# Mutating a nanobody against a pyridoxamine 5'-phosphate oxidase putative domain-containing protein

The target was a pyridoxamine 5'-phosphate oxidase putative domain-containing protein from Pseudomonadota.

Target sequence: MISDQVYNVLTNGVGHIGCASSSLKPFHADALGICCDQARGTIVCCLNKETNKLFIENLEIGSRVSLFVGVISHEAYNLKGAVTDLRDVTNDEIQVCDDLRNKMYSFYDELGIPKNLADRYWLKPTDLAVVFSVDKVFVQTPGPDAGKEI

Starting nanobody, numbered sequentially along the chain: QLQLVESGGGLVQAGGSLRLSCTASGFSLVMGWFRQGPGKEREFVASIGYDGGTIYYADSVKGRFTISRDNAKNTLYLQMNSLKSEDTAVYYCAAELFGSIALAYLEFAYDYWGKGTRVTVSS

Backbone model:
């Protein structure tokens, strides 16, 4: 079960997902959006295949993953679990990614950051869903509680 | 693409001060300093967001080091005061174009790294 506080960060934050290969070599990918079934504790991490080839090539059903997600200003969590599915994204999942990108563009606009710079990072096809079941959540917000399991 | 060049390292006596600079070739939302001492893993030192006000320090340097940035010059600074022998390390500048400051103490949150500048604190 995912708390409302963690759910809010998943919905509004920037995500980075990591795994280790069978040779224990680390691989990472930037998420374009995150969908969460809060009651079931299921996360869908949405990626662009082309920019994350190495991560994807080293990922399979059952792989252990860590999703680090943080809102730009402050709050962050690390969600750990095992991959249960690797599939094409749904239209609803694409919409979640589009909504996040629009929120981030509004924030960048307030800071005076040019849209064309943000486009280089955010404007990528959303094509792969990495689905995992969360079994542990840790605080990653910098401070005295960093690393604490919740 | 983004290039980071550190400067300001050197030899300094314990109790002394040193100021590091890092010039970036372009924009970044999050910048940080990391260091790697002899025989140790690289560790977080400090991070700063684009607004200049969202700042985090490792406990080992809090109160002695001050991070700052000048967005007009794309330059990051680290003022190091009350230096100790355990501060001896190669100091690395790191940047992330569109990352979260809340993840900025984690090495993997940064795509861009400088080559480092060496700081040696003699007793």
């Amino acid at each position: 079960m995912i708390s409302d506080q963690v759910y809010n960060v998943l919905t509004n934050g920037v995500g980075h997902i990591g795994c280790a290969s069978s040779s224990l070599k680390p691989f990472h990918a930037d998420a374009l959006g995150i969908c969460c079934d809060q009651a079931r504790g299921t996360i869908v991490c949405c990626l662009n295949k082309e920019t994350n080839k190495l991560f994807i090539e080293n990922l399979e059903i059952g792989s252990r993953v860590s999703l680090f997600v943080g809102v730009i200003s402050h709050e962050a969590y690390n969600l750990k679990g095992a991959v249960t599915d690797l599939r094409d994204v749904t239209n609803d999942e694409i919409q979640v990614c589009d909504d996040l990108r629009n929120k981030m563009y509004s924030f960048y606009d307030e800071l005076g950051i040019p849209k064309n710079l943000a486009d280089r990072y955010w404007l990528k096809p959303t094509d792969l869903a990495v689905v995992f079941s969360v079994d542990k959540v840790f605080v990653q917000t910098p401070g005295p509680d960093a690393g604490k399991e919740i | 693409q983004l290039q980071l060049v550190e400067s300001g390292g050197g030899l300094v006596q314990a109790g002394g001060s040193l100021r590091l600079s890092c010039t970036a070739s372009g924009f970044s939302l999050v910048m940080g300093w990391f260091r790697q001492g002899p025989g140790k893993e690289r560790e977080f030192v400090a991070s700063i967001g684009y607004d200049g006000g969202t700042i985090y320090y490792a406990d080992s340097v809090k109160g002695r080091f001050t991070i700052s940035r000048d967005n007009a010059k794309n330059t990051l600074y680290l003022q190091m005061n009350s230096l100790k022998s355990e501060d001896t390390a190669v100091y690395y500048c790191a940047a992330e174009l569109f990352g979260s400051i809340a993840l900025a103490y984690l090495e993997f949150a940064y795509d861009y790294w400088g080559k480092g500048t060496r700081v040696t604190v003699s007793s």

All structures and effects on binding described here were predicted by computer, and none was measured in a laboratory.

## Glycine 53 to arginine, serine 100 to asparagine and alanine 109 to leucine

Introducing these three mutations into the binder raised its predicted affinity for the target. The binder's Ser100 had hydrogen-bonded to the backbone of target Gly70 and Val71. The longer Asn100 bonded to the backbone of Val14 and Gly70, spanning separate stretches of the target chain. Leu109 reached target His16, where alanine had made no steady contact, while position 53 had no lasting partner before or after.

The new contacts suggested contributions from Asn100 and Leu109, but no mutation could be credited separately. All three were carried forward in the new parent, the best design so far and the basis for further mutations.

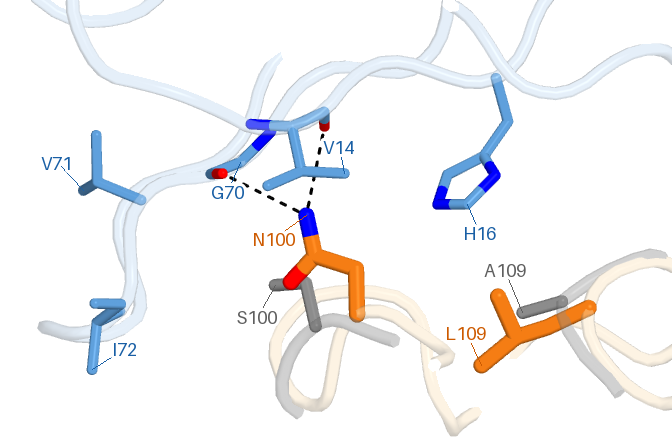
Serine 100 to asparagine and alanine 109 to leucine, with old side chains in gray, new ones in orange, and target Val14, His16, Gly70, Val71 and Ile72 in blue. Each close-up shows one of several predicted models, with close polar atoms joined by dashes; the text counts only contacts that most of the models share.

## Phenylalanine 98 to aspartate

Compared with the parent, the Asp98 variant was predicted to bind far more weakly. The binder's Phe98 had nestled among target Tyr108, Ile113, Leu117, Ala118 and Tyr121, a largely helical, hydrophobic patch. With aspartate, the binder could not be placed reliably on the target. A short, charged side chain was probably unable to fill this space or repay the cost of shedding its water. The parent was retained.

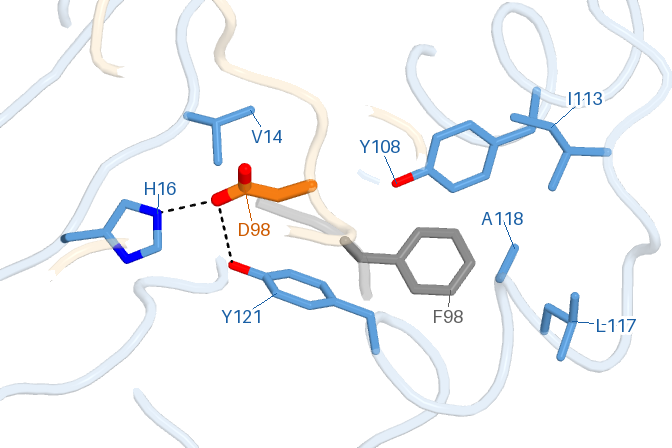
Phenylalanine 98 to aspartate, with target residues including Tyr108, Ile113, Leu117, Ala118 and Tyr121.

## Leucine 106 to threonine

With threonine in place of Leu106, the binder fell far below the parent in predicted binding. Leucine had rested against Phe68 on a target strand, and the variant gave no trustworthy model of the complex. Threonine is shorter and more polar, so it probably covered the aromatic ring poorly. The mutation was dropped.

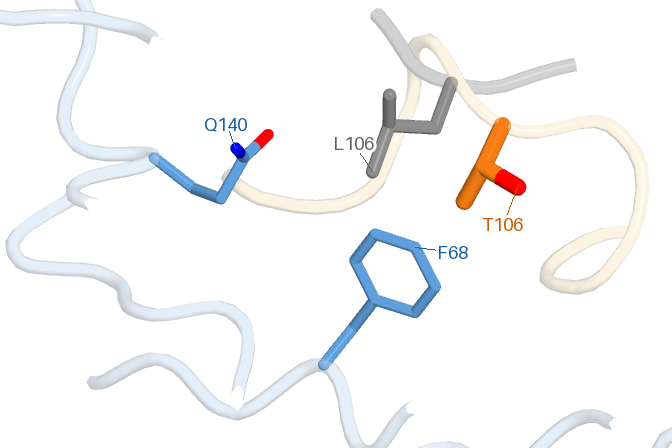
Leucine 106 to threonine, with target Phe68 and Gln140.

## Phenylalanine 98 to leucine

The Leu98 variant, set against the parent, was a weaker binder in the prediction. Leucine kept the contacts with target Ala118 and Tyr121 but lost those with Tyr108, Ile113 and Leu117. Elsewhere, binder Leu103 gained a contact with target Val69. Leucine's hydrophobicity appeared to suit the patch better than aspartate's charge, but here it covered less than the phenyl ring had. Phe98 stayed.

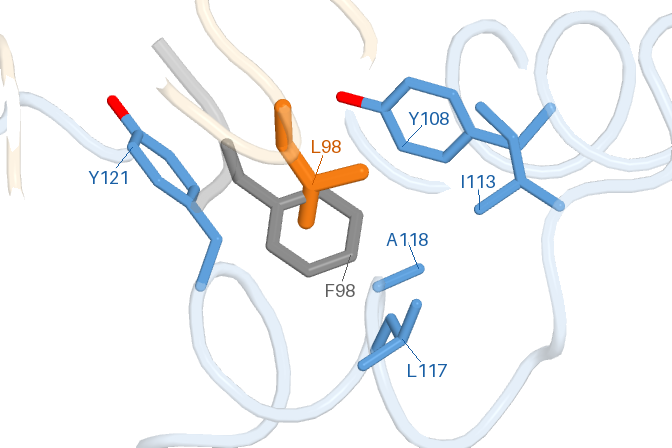
Phenylalanine 98 to leucine, with target Tyr108, Ile113, Leu117, Ala118 and Tyr121.

## Glutamate 96 to arginine

Changing glutamate 96 to arginine raised the binder's computed affinity. Glutamate had lacked a steady partner on the target, whereas arginine formed a salt bridge with target Asp30. A long, positive side chain near this acidic residue was a plausible source of the gain.

Other contacts shifted too. Binder Leu29 met target Tyr108, binder Ala102 met target Gly70, and binder Asn100 settled against Val14 while losing its hydrogen bond to Gly70. This variant became the parent.

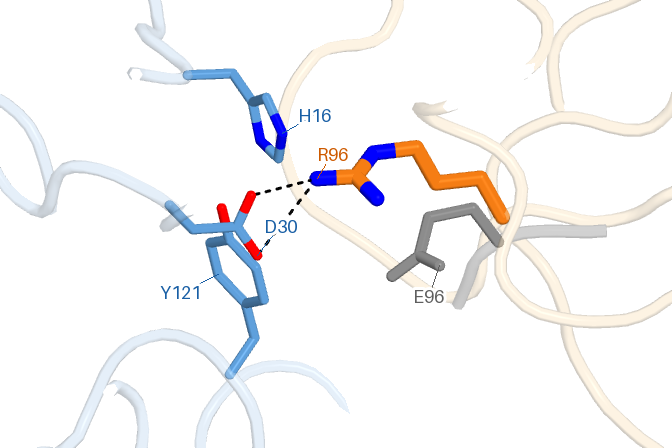
Glutamate 96 to arginine, with target His16, Asp30 and Tyr121.

## Threonine 54 to asparagine

The Asn54 variant and the parent were predicted to bind about equally. Thr54 had lain against target His74, while asparagine only grazed Ile72 and His74. A hydrogen bond also appeared between the backbone of binder Gly99 and target Tyr108. Either the threonine contact mattered little or the new bond offset its loss. The mutation was not kept.

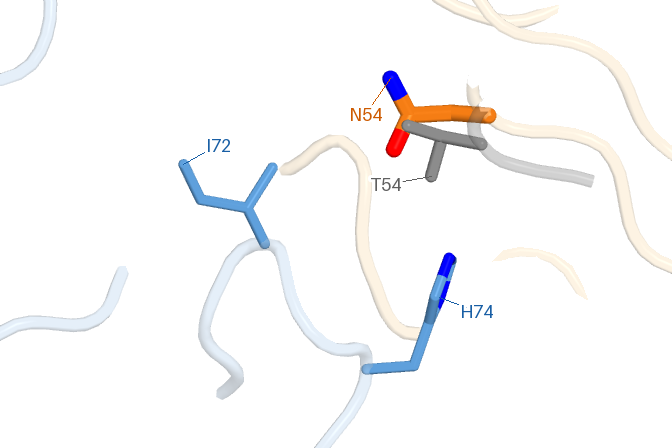
Threonine 54 to asparagine, with target Ile72 and His74.

## Tyrosine 105 to leucine

With leucine at position 105, the binder was predicted to underperform the parent by a wide margin. Tyr105 had packed against Gln140 and Pro142 in a target loop and hydrogen-bonded to the backbone of Gln140. No dependable binding arrangement emerged for the variant. Leucine has neither a flat ring to lay against proline nor a hydroxyl group, and either loss could have mattered. Tyrosine was retained.

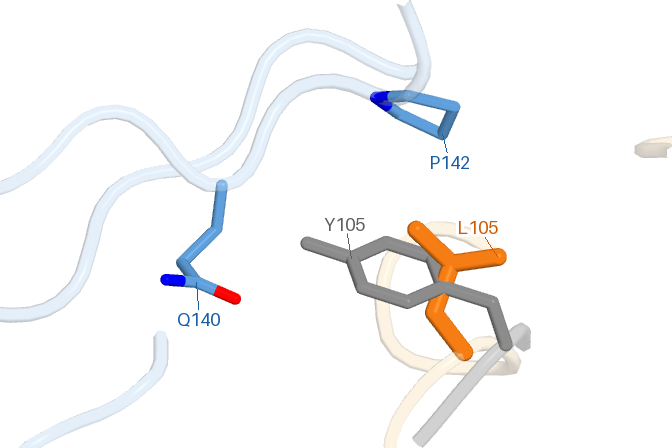
Tyrosine 105 to leucine, with target Gln140 and Pro142.

## Phenylalanine 27 to leucine

Set against the parent, the Leu27 variant was modelled as a weaker binder. Phe27 had covered target Ile113 and Leu117, part of the patch also used by binder Phe98. Leucine merely brushed Pro114 and Leu117. Binder Tyr50 picked up a contact with target Pro114, while binder Leu29 lost its contact with Tyr108. The smaller side chain seemed to lack the reach needed here, and the parent was unchanged.

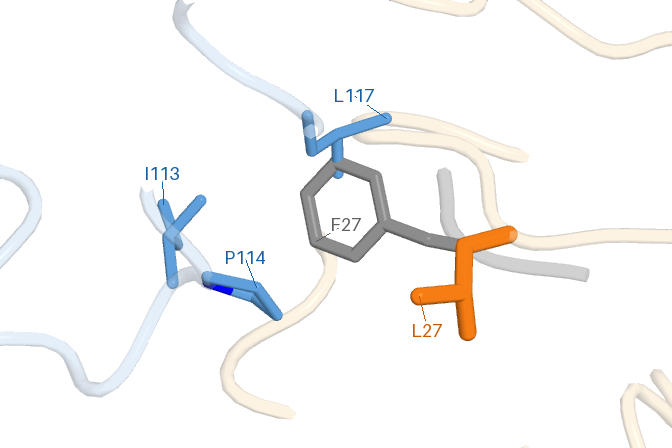
Phenylalanine 27 to leucine, with target Ile113, Pro114 and Leu117.

## Phenylalanine 98 to leucine, asparagine 100 to proline and tyrosine 105 to leucine

Introducing these mutations together sharply lowered the predicted affinity and left the binder's position uncertain. They removed the ring that had filled the patch around target Tyr121, the amide bonded to the backbone of Val14, and the tyrosine that had engaged Gln140 and Pro142. Leu105 alone had already caused a large loss, so the result said little about the other two mutations. None was kept.

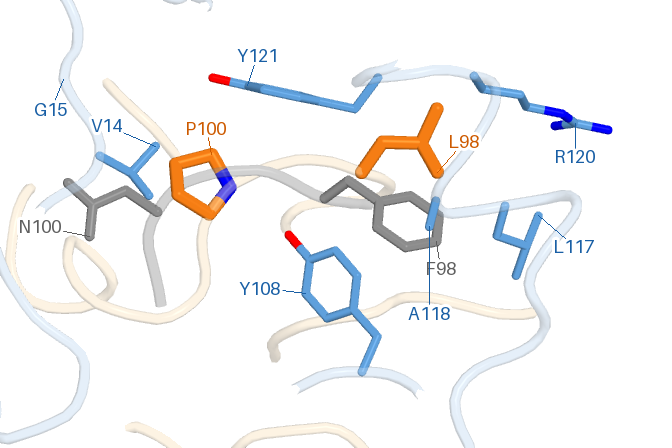
Phenylalanine 98 to leucine and asparagine 100 to proline, with target residues including Val14, Tyr108, Leu117 and Tyr121.

## Leucine 29 to tryptophan

Relative to the parent, the Trp29 variant was expected to bind much more weakly. Leu29 had touched target Tyr108, but with tryptophan no convincing complex was obtained. The bulky indole may have crowded the interface or disturbed the binder's own loop, since even a hydrophobic surface suits only side chains that fit. The variant was set aside.

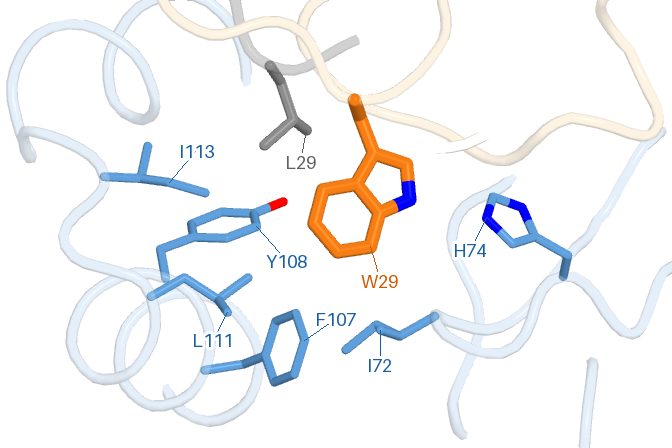
Leucine 29 to tryptophan, with target residues including Phe107, Tyr108, Leu111 and Ile113.

## Tyrosine 56 to tryptophan

With tryptophan replacing Tyr56, the binder roughly matched the parent in predicted affinity. Both residues lay against target Pro142. Proline packs well on aromatic faces, and either ring apparently supplied enough surface. With no clear advantage from the larger one, Tyr56 remained.

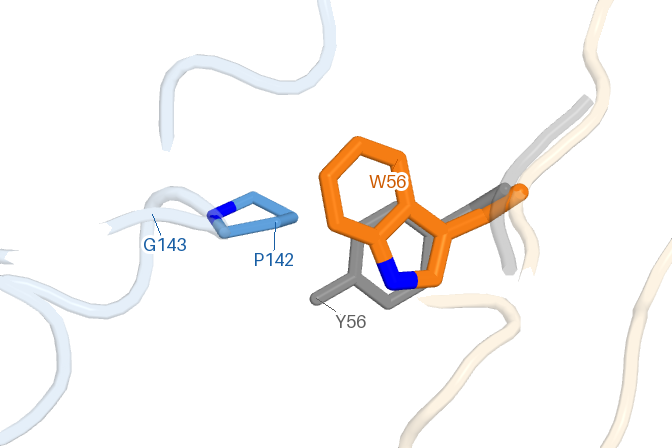
Tyrosine 56 to tryptophan, with target Pro142 and Gly143.

## Phenylalanine 98 to leucine in the Arg96 parent

This Leu98 variant, set against the parent, was predicted to be a roughly equivalent binder. Leucine now touched target Tyr108, Leu117, Ala118 and Tyr121, giving up only Ile113. The backbone of binder Gly99 gained a hydrogen bond to target Tyr108, while binder Leu29 lost its packing there and Arg96 lost its salt bridge to Asp30.

The same mutation had been unfavorable in the earlier parent. Its fuller packing here may explain the difference, a reminder that a mutation's effect can depend on the surrounding sequence. The parent kept Phe98.

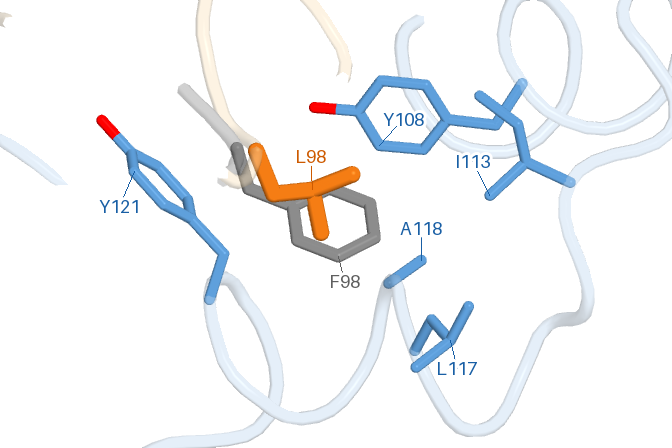
Phenylalanine 98 to leucine, shown with target Tyr108, Ile113, Leu117, Ala118 and Tyr121.

## Aspartate 51 to leucine, tyrosine 105 to phenylalanine and phenylalanine 108 to tryptophan

Making these three mutations greatly lowered the binder's computed affinity. In the parent, Asp51 had contacted target Leu111, Tyr105 had bonded to the backbone of target Gln140, and Phe108 had sat against target His16, His28 and Phe68. The variant could not be modelled on the target with confidence. The lost hydroxyl at 105, the larger ring at 108 or the lost charge at 51 could each have contributed. All three mutations were discarded.

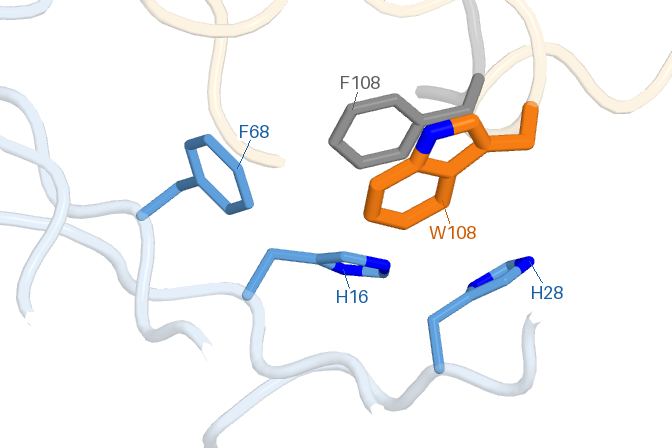
Phenylalanine 108 to tryptophan, with target His16, His28 and Phe68.

## Asparagine 100 to proline

The Pro100 variant was predicted to bind more weakly than the parent. Proline still touched target Val14 but, having no hydrogen-bond donor, lost asparagine's bond to that residue's backbone. Binder Leu29 also parted from target Tyr108. The missing bond was a likely cause, although proline's restriction of the loop may have added to it. Asn100 was retained.

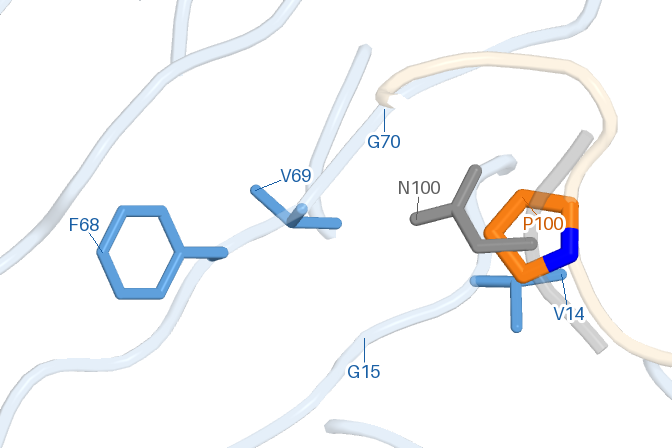
Asparagine 100 to proline, with target Val14, Gly15, Phe68, Val69 and Gly70.

## Aspartate 51 to tryptophan

With tryptophan at position 51, the binder was predicted to fall far short of the parent. Asp51 had rested against target Leu111, and the variant had no well-defined placement. Although a neighboring leucine might seem to invite a hydrophobic partner, both variants with a larger, nonpolar residue here fared badly, the earlier one alongside other mutations. A small or polar side chain may have been needed for fit or loop shape. Aspartate stayed.

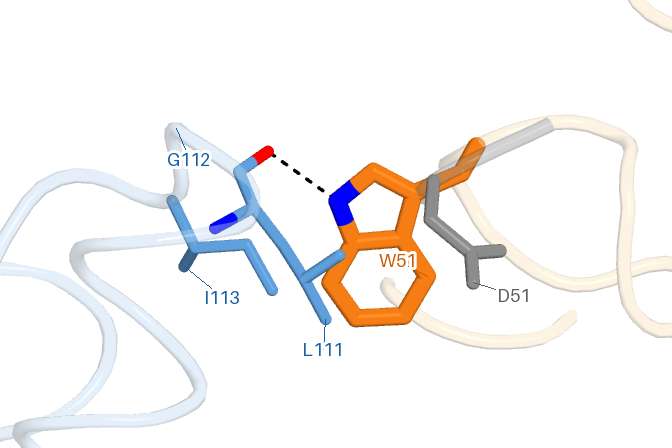
Aspartate 51 to tryptophan, with target Leu111, Gly112 and Ile113.

## Alanine 104 to glycine

The Gly104 variant, set against the parent, was a far stronger binder in the prediction. Neither alanine nor glycine made steady contact with the target, so the explanation was presumably indirect. The backbone of binder Ile55 gained a hydrogen bond to target His74, and binder Asn100 recovered its bond to the backbone of Gly70. Binder Leu103 traded contact with target Ala76 for Gly70, and binder Leu29 lost contact with Tyr108.

Glycine permits backbone angles that are unfavorable for alanine, and it may have let the loop seat its other residues better. This variant became the parent.

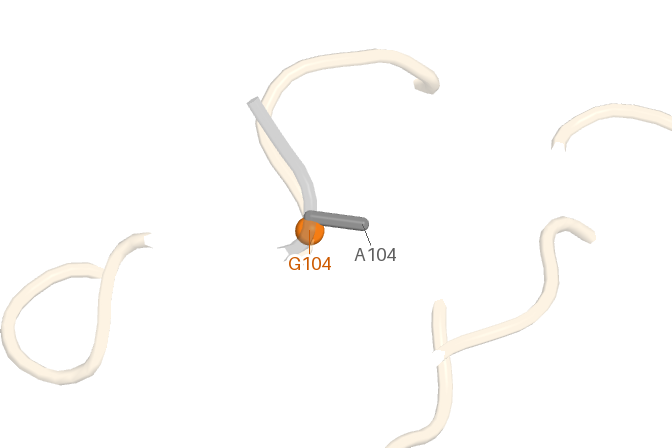
Alanine 104 to glycine, with no target residue near enough to be drawn.

## Threonine 54 to valine

Introducing valine at position 54 kept the predicted affinity about the same. In this parent Thr54 only skimmed target Ile72, whereas the similarly shaped but nonpolar valine packed against it. The added contact brought no clear benefit, which, together with the asparagine result, suggested a tolerant position. Threonine was retained.

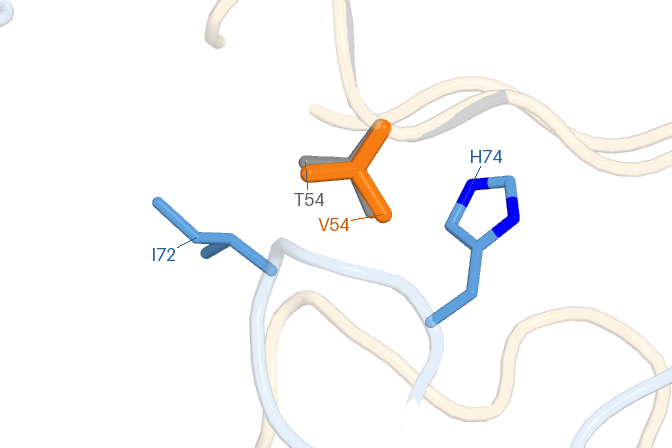
Threonine 54 to valine, with target Ile72 and His74.

## The final design and what the target wants

The best design was the Gly104 variant, predicted to bind far better than the starting nanobody, with a confidently modelled interface. It combined glycine 53 to arginine, glutamate 96 to arginine, serine 100 to asparagine, alanine 104 to glycine and alanine 109 to leucine.

Final sequence: QLQLVESGGGLVQAGGSLRLSCTASGFSLVMGWFRQGPGKEREFVASIGYDGRTIYYADSVKGRFTISRDNAKNTLYLQMNSLKSEDTAVYYCAARLFGNIALGYLEFLYDYWGKGTRVTVSS

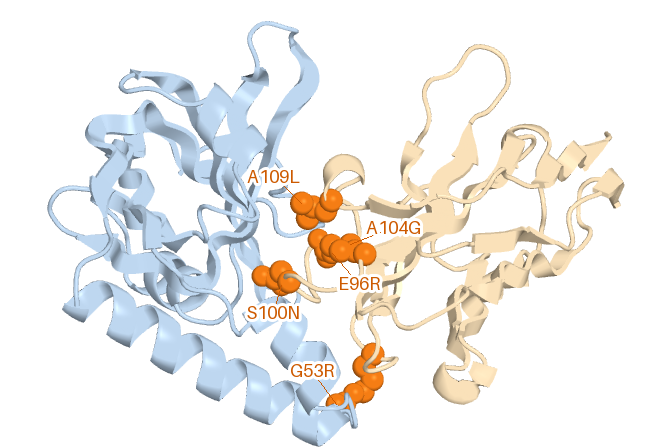
The whole final complex, with the target in pale blue, the binder in pale orange and the side chains that differ from the start as orange spheres.

The predictions favored hydrophobic side chains of suitable size on three parts of the target. On the patch around target Leu117, they favored phenylalanine at binder positions 27 and 98, although leucine served at 98 in one parent. Against target Phe68, they favored leucine at 106, accompanied by binder Leu103 and Phe108, neither of which was tested alone. On the loop bearing target Gln140 and Pro142, they favored tyrosine at 105 and accepted either tyrosine or tryptophan at 56.

Around these contacts, the predictions favored a hydrogen-bond donor such as asparagine at 100 to engage the target backbone, and glycine at 104, probably for the shape of the loop. Arginine was preferred to glutamate at 96, though in the final complex it hydrogen-bonded to target His16 instead of pairing with Asp30. Position 54 accepted both modest substitutions tried. The changes to avoid were aspartate at 98, threonine at 106, leucine at 27 or 105, proline at 100, and the bulk of tryptophan at 29 or 51.